# Fitting a nanobody to a hydrophobic patch on carboxypeptidase Z

How do you cover an oily protein surface while satisfying the polar groups around it? This site on human carboxypeptidase Z (CPZ) combines hydrophobic helical side chains with a loop bearing methionine, aromatic rings and a charged aspartate. A nanobody has to accommodate them all. Every structure and change in binding described here is a computational prediction, not an experimental observation.

Target sequence: NPAGECHRPPAADSATCVDLQLRTCSDAAYNHTTFPNLLQHRSWEVVEASSEYILLSVLHQLLEGQCNPDLRLLGCAVLAPRCEGGWVRRPCRHICEGLREVCQPAFDAIDMAWPYFLDCHRYFTREDEGCYDP

Starting nanobody: QVQLQESGGGLVQPGGSLRLSCAASGFTFDSYGMSWVRQAPGEGREWVSSISSSGGRTYYADSVKGRFTIARDNVKNTLYLLMDSLKSDDTAVYYCAKPYSRGYWMPFDYWGQGTQVTVSS

Backbone model:
């Protein structure tokens, strides 16, 4: 019944929020996340053993000096999505698209495809749907 | 079935050297880049080094540059990691990893069982 706020929450996922405990993502602008994450990982042990988590280290070490340093935090928004007030918030699509455009040549230079888990249309939403800037 | 079997780990003193091997089967080894990943107790998995399918390009994490050398033998379908100047921070289980896609080295879809490297005095 929050009348003025009952717009269509199409990406709204009700969730139990838990403490964000990925050290690689400790500088995120939020402190709470949820399981399963956007990739359906169900625990920190699964996340920390995943190829996606390892890629955050690669992004930090090989690409940060070549393109935007926020690329790691974009990955964090998928692996440990922001959870507030019992709802999951998705990161903004235009941020993903902008970073892909700027960073794609750096990925090409090291023979690395744009990561499948950073698909801008699959995991990222539009501003008019209540996304946030990671 | 894809199989990756790591070997060559052991106990070594700081400053020592080890050579890890990874025997690969069940896929066309020379069509894929390959990687080494490690995991210390209580930590997440950490990328160490990668090598292109031909062996012509190599990549190293900052923490191991100048000390570790990745190599491959496409006739024997074997990946190697030569580790020199070992430090206590290198203590971990080391895994050989295969990527999804031909011609790339990330993201990974298979890992081996791992081999333990322990660096202590």
């Amino acid at each position: 019944n929050p009348a003025g706020e009952c717009h269509r929450p199409p990406a709204a996922d009700s969730a139990t929020c838990v403490d964000l405990q990925l050290r690689t993502c400790s500088d995120a602008a939020y402190n709470h996340t949820t399981f399963p994450n956007l990739l359906q990982h169900r625990s920190w042990e699964v996340v920390e053993a995943s190829s996606e988590y390892i890629l955050l280290s690669v992004l930090h070490q090989l690409l940060e000096g070549q393109c935007n340093p926020d690329l790691r935090l974009l990955g964090c928004a998928v692996l440990a999505p922001r959870c507030e007030g019992g709802w999951v918030r998705r990161p903004c699509r235009h941020i993903c698209e902008g970073l892909r455009e700027v960073c794609q040549p750096a990925f090409d230079a090291i023979d690395m495809a744009w990561p499948y888990f950073l698909d801008c249309h699959r995991y990222f939403t539009r501003e008019d749907e209540g996304c946030y800037d990671p | 079935q894809v199989q990756l079997q790591e070997s060559g780990g052991g106990l070594v003193q700081p400053g020592g050297s080890l050579r890890l091997s990874c025997a690969a089967s069940g896929f066309t080894f020379d069509s894929y880049g390959m990687s080494w990943v490690r995991q210390a107790p209580g930590e997440g998995r950490e990328w160490v080094s990668s090598i292109s399918s031909s062996g012509g390009r190599t990549y190293y994490a900052d923490s191991v540059k100048g000390r570790f050398t990745i190599a491959r033998d496409n006739v024997k379908n074997t990946l190697y990691l030569l580790m020199d100047s070992l430090k206590s921070d290198d203590t971990a289980v080391y895994y050989c990893a295969k990527p999804y896609s031909r011609g790339y080295w990330m993201p990974f879809d298979y890992w081996g069982q791992g081999t333990q490297v322990t660096v202590s005095s």

Numbering runs sequentially along each chain, with no antibody scheme. Each variant is built on the best design so far, the incumbent, and compared with it. Residues belong to the nanobody unless marked as the target's.

## Y59W + K98R + R102K

In CDR2, Y59 rests against target I110 and hydrogen-bonds to its backbone, while K98 and R102 in CDR3 make no lasting contact. What do a larger ring and two charge-preserving swaps do?

The variant probably ranks worse, so the starting design stays. W59 meets target L62 but gives up both interactions with target I110, and M106 loses target M112. These losses may matter, though no single edit can be blamed.

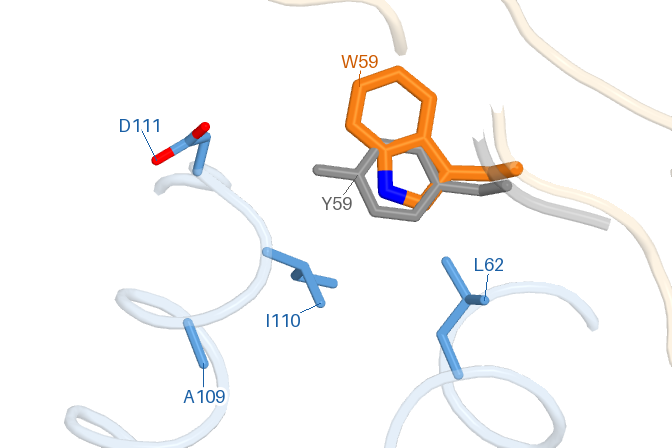
Y59W beside target L62, A109, I110 and D111, with the old side chain gray, the new one orange and target residues blue. These views use one predicted model apiece and draw its polar contacts as dashes; some don't hold up in repeat predictions, and the text doesn't count them.

## S31D + Y59W

How does the same replacement of Y59, the partner of target I110, fare alongside an edit to S31, a CDR1 residue outside the interface?

This pair is predicted to improve binding and becomes the incumbent. W59 now spans target L62, I110 and D111, and M106 gains target I54 and V58. Broader packing plausibly repays the lost hydrogen bond. Since both variants contain W59, their different outcomes point to the accompanying edits.

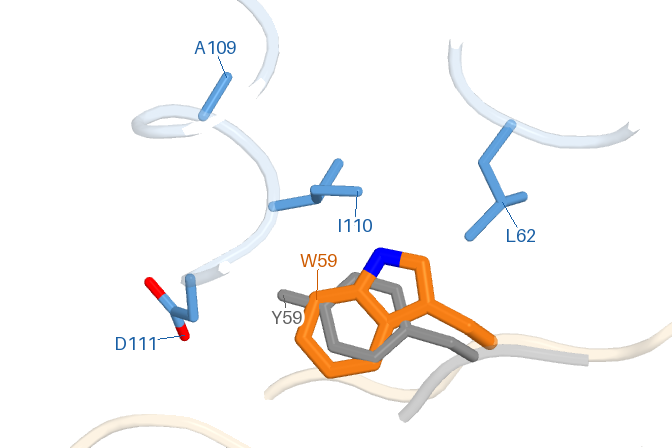
Y59W with target L62, A109, I110 and D111.

## W59L + Y104N

W59 covers target L62, I110 and D111, and Y104 in CDR3 lies along target D111, M112 and A113. Can smaller side chains do these jobs?

The edits are predicted to be deleterious and are dropped. L59 loses target D111. N104 retains only target A113, although it adds a hydrogen bond to the backbone of target W114, and G103 forms another with target A113. Framework residues V37 and R45 also lose contacts. The new polar bonds apparently fail to offset the reduced packing.

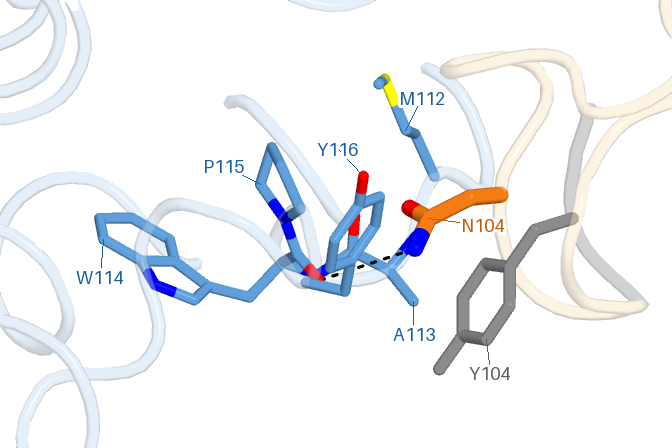
Y104N near target M112, A113, W114, P115 and Y116, with the old binder overlaid on the new pose.

## G103N + M106V

Within CDR3, G103 grazes target D111, and M106 nestles against target helix residues I54, L55 and V58. What happens with asparagine and valine in their places?

The variant ranks far worse and is discarded. It cannot be placed reliably on the target, so there are no contacts to interpret. The loop may need glycine's backbone freedom, or valine may be too short to fill methionine's space.

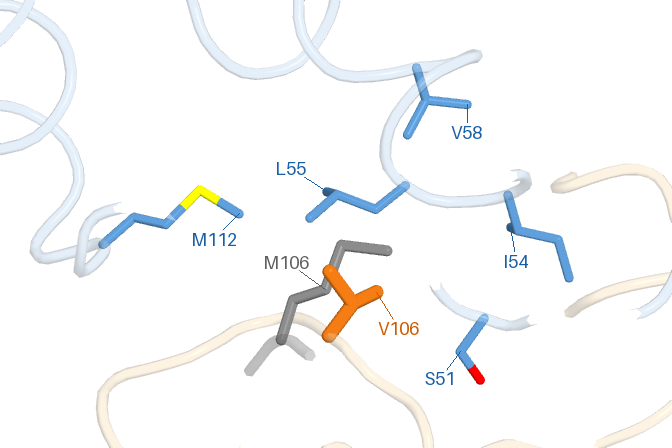
M106V among target S51, I54, L55, V58 and M112.

## D31S + M106F + F108Y

M106 sits on that same helix, while F108 touches target S51 and I54 and hydrogen-bonds to the serine through its backbone. What comes of changing both and reverting the noncontacting D31?

The combination is predicted to be beneficial, making Y59W + M106F + F108Y the incumbent. F106 keeps target I54 and L55 and trades target V58 for M112 and F117. Y108 preserves its predecessor's contacts, and W47 gains target Q61. A rigid ring bridging the target's helix and loop is an attractive explanation, but M106F is not tested alone.

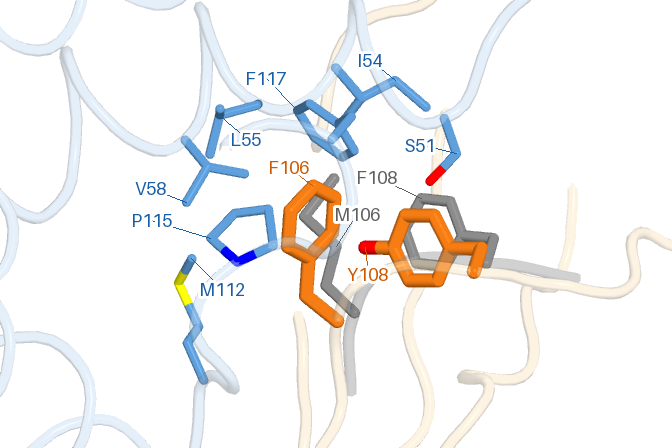
M106F and F108Y with target S51, I54, L55, V58, M112, P115 and F117.

## S52N + S53P + G103K + Y108W

S52 in CDR2 and G103 both skim target D111, S53 has no stable partner, and Y108 lies against target S51 and I54. How does the interface respond when all four change?

The result is predicted to be severely damaging, and the incumbent stands. The nanobody shifts, with V37 and R45 losing contacts even as others form. N52 disengages, K103 only brushes the target loop, and W108 keeps the backbone hydrogen bond but packs against target I54 alone. Both replacements of G103 have now accompanied large setbacks, suggesting that glycine supports the loop's shape.

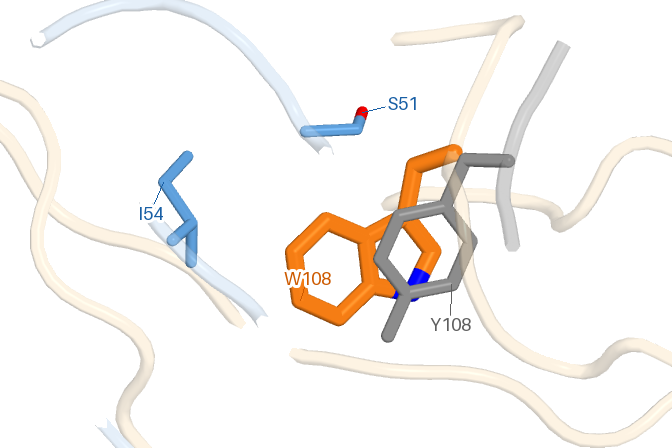
Y108W beside target S51 and I54.

## S52N + S53P + Y108F

What if the same two peripheral serines change while Y108, on target S51 and I54, sheds its hydroxyl?

This set is predicted to impair binding and is not kept. F108 makes only glancing contact with target S51, without the backbone hydrogen bond, and V37 and R45 again lose contacts. That edge of the interface seems to loosen. Phenylalanine made the bond in the starting design, however, so the effect probably depends on its surroundings.

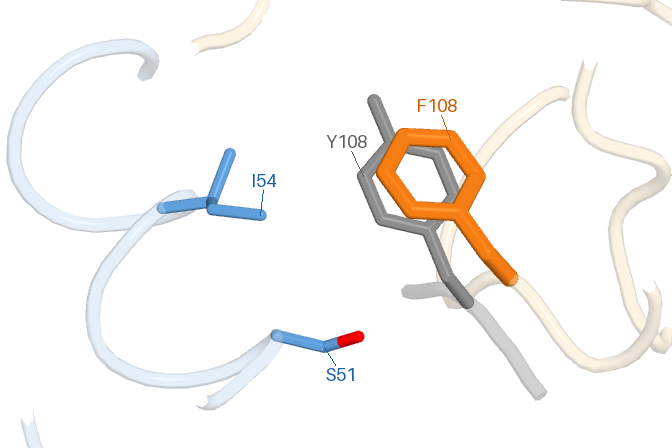
Y108F beside target S51 and I54.

## S101T + R102K + Y108W

Neither S101 nor R102 holds on to the target. Do conservative swaps there, with a larger ring replacing Y108 on target S51 and I54, make a difference?

They are predicted to be neutral, leaving the incumbent in place. W108 touches both target residues but lacks the backbone hydrogen bond. F106 gains target S51 and Y116, while V37, R45 and W47 each lose a contact, so gains and losses may cancel.

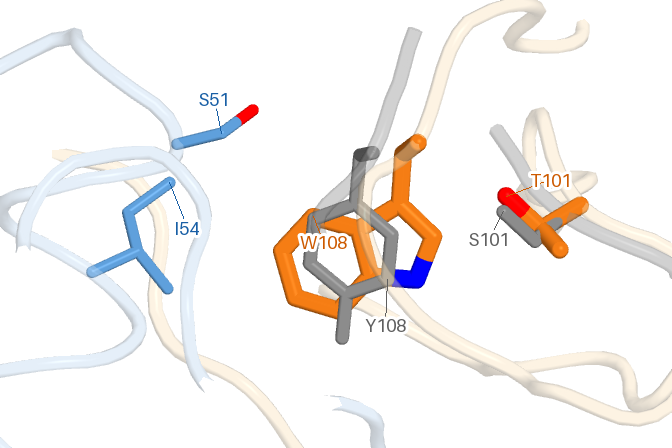
Y108W and S101T with target S51 and I54.

## S52N + S53P + R102G + Y108W

S52 lightly touches target D111, S53 and R102 have no regular partners, and Y108 engages target S51 and I54. Where does this combination land?

It ranks about level with the incumbent, which stays. W108 retains the packing and the hydrogen bond, and the other edited residues add no contacts. The earlier four-edit variant had G103K in place of R102G, so the comparison strengthens the case against replacing G103.

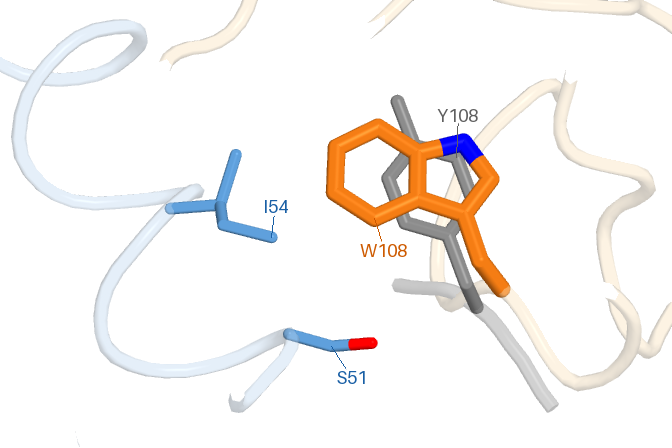
Y108W next to target S51 and I54.

## S31D + Y100H + Y108W

Y100 in CDR3 leans on target Y116, Y108 on target S51 and I54, and S31 on no target residue. What is the effect of editing these three together?

The variant ranks slightly better and becomes the incumbent. H100 lets go of target Y116, while F106 picks up that ring and target S51. W108 keeps its packing partners without the hydrogen bond. Much the same rearrangement accompanied the neutral S101T + R102K + Y108W, so the contacts do not explain this small gain.

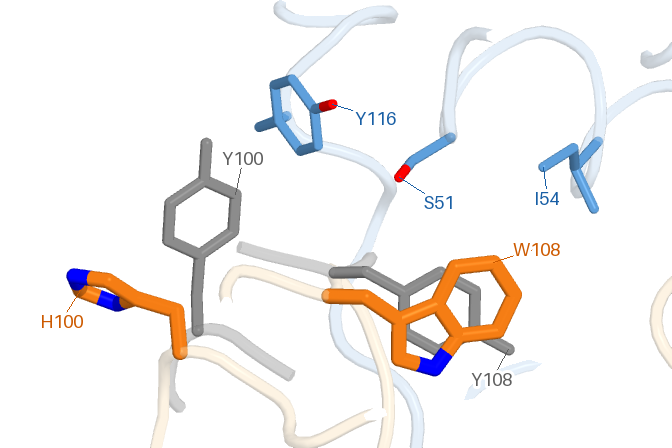
Y108W and Y100H with target S51, I54 and Y116.

## W105H + F106Y + W108L

W105 contacts target L62 and M112 and hydrogen-bonds to the backbone of target I110. F106 reaches target S51, L55, M112, Y116 and F117, and W108 covers target S51 and I54. Can histidine, tyrosine and leucine take over?

The trio is predicted to be strongly deleterious and is rejected. No dependable binding arrangement emerges. Shrinking both tryptophans probably sacrifices hydrophobic coverage, and Y106 may bury an unpaired hydroxyl, but these effects cannot be separated.

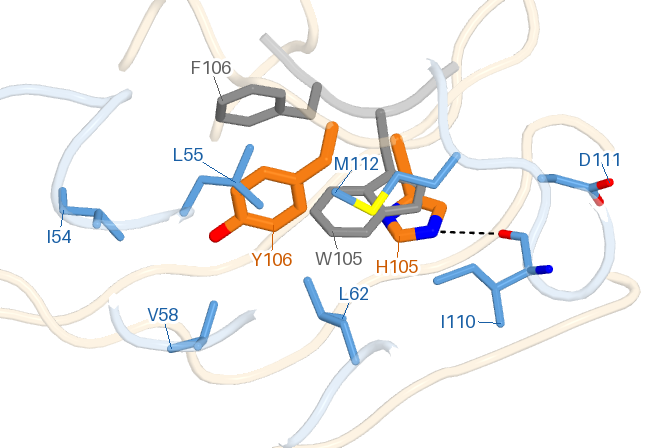
F106Y and W105H among target I54, L55, V58, L62, I110, D111 and M112.

## D31S + S52N + S53P

D31 and S53 lack steady contacts, and S52 just reaches target D111. What do these edits do when CDR3 is left alone?

They are predicted to be tolerated, with no gain to displace the incumbent. N52 still skims target D111, and the interface is unchanged. This suggests that the earlier setbacks involving S52N + S53P owed more to their CDR3 edits.

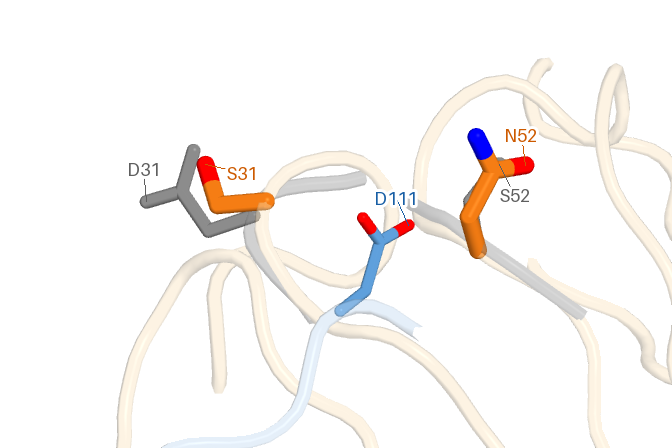
S52N and D31S with target D111.

## D31S + H100K + R102K

None of these three residues steadily touches CPZ. Does making the nanobody more positive here matter?

The variant ranks worse and is set aside. The new side chains also stay out of contact, but F106 loses target Y116, hinting at an indirect effect on CDR3.

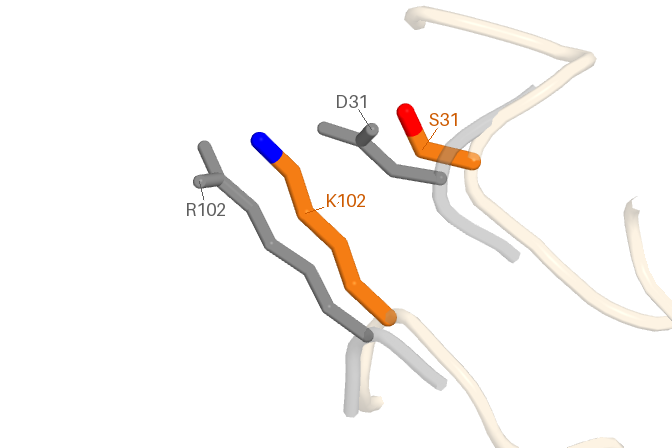
D31S and R102K, with no target residue near enough to draw.

## D31S + H100Y + R102K

What if the same noncontacting positions change, with tyrosine replacing H100?

The outcome is predicted to be neutral, and the incumbent remains. None of the new residues settles against the target. Only position 100 distinguishes this variant from the previous one, implicating K100, perhaps through its charge or the absence of a ring that supports the loop.

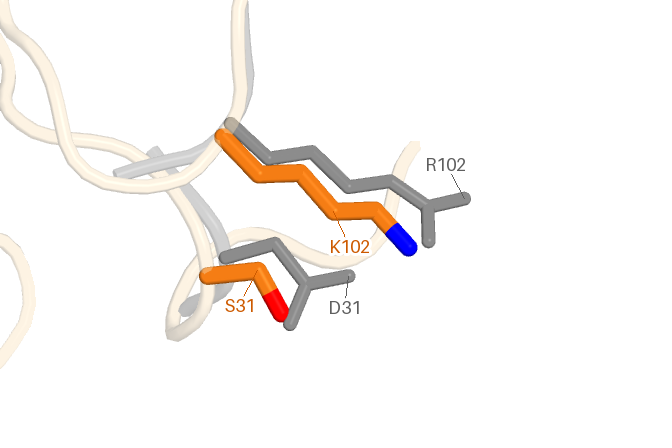
D31S and R102K, without any target residue in drawing range.

## The resulting design

The best design overall is S31D + Y59W + Y100H + M106F + F108W, which ranks far better than the start and has a confidently predicted interface.

Final sequence: QVQLQESGGGLVQPGGSLRLSCAASGFTFDDYGMSWVRQAPGEGREWVSSISSSGGRTWYADSVKGRFTIARDNVKNTLYLLMDSLKSDDTAVYYCAKPHSRGYWFPWDYWGQGTQVTVSS

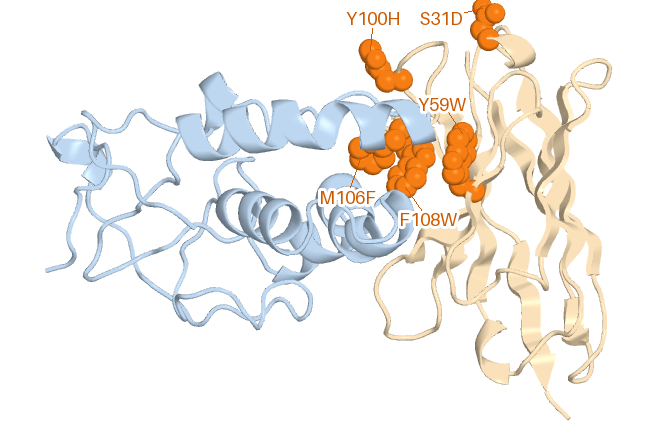
The whole final complex, with the target pale blue, the nanobody pale orange and side chains that differ from the start as orange spheres.

## What CPZ wants from a binder

The predictions favor broad aromatic coverage. F106 links target helix residue L55 to target M112, Y116 and F117. Y104 and W105 flank target M112, P107 meets target Y116, and W59 covers target I110 and D111. Either tyrosine or tryptophan suits position 108, over target S51 and I54. Framework residues R45 and W47 extend the coverage along the helix.

The favored design also retains polar anchors. R57 forms a salt bridge with target D111 and a hydrogen bond to the backbone of target A109, W105 bonds to the backbone of target I110, and the D62 backbone bonds to target Q61.

Positions 31, 52, 53, 101 and 102 appear permissive. Although the edits come in groups, the predictions argue against replacing G103, putting lysine at 100, or exchanging the central hydrophobic side chains for smaller or more polar ones.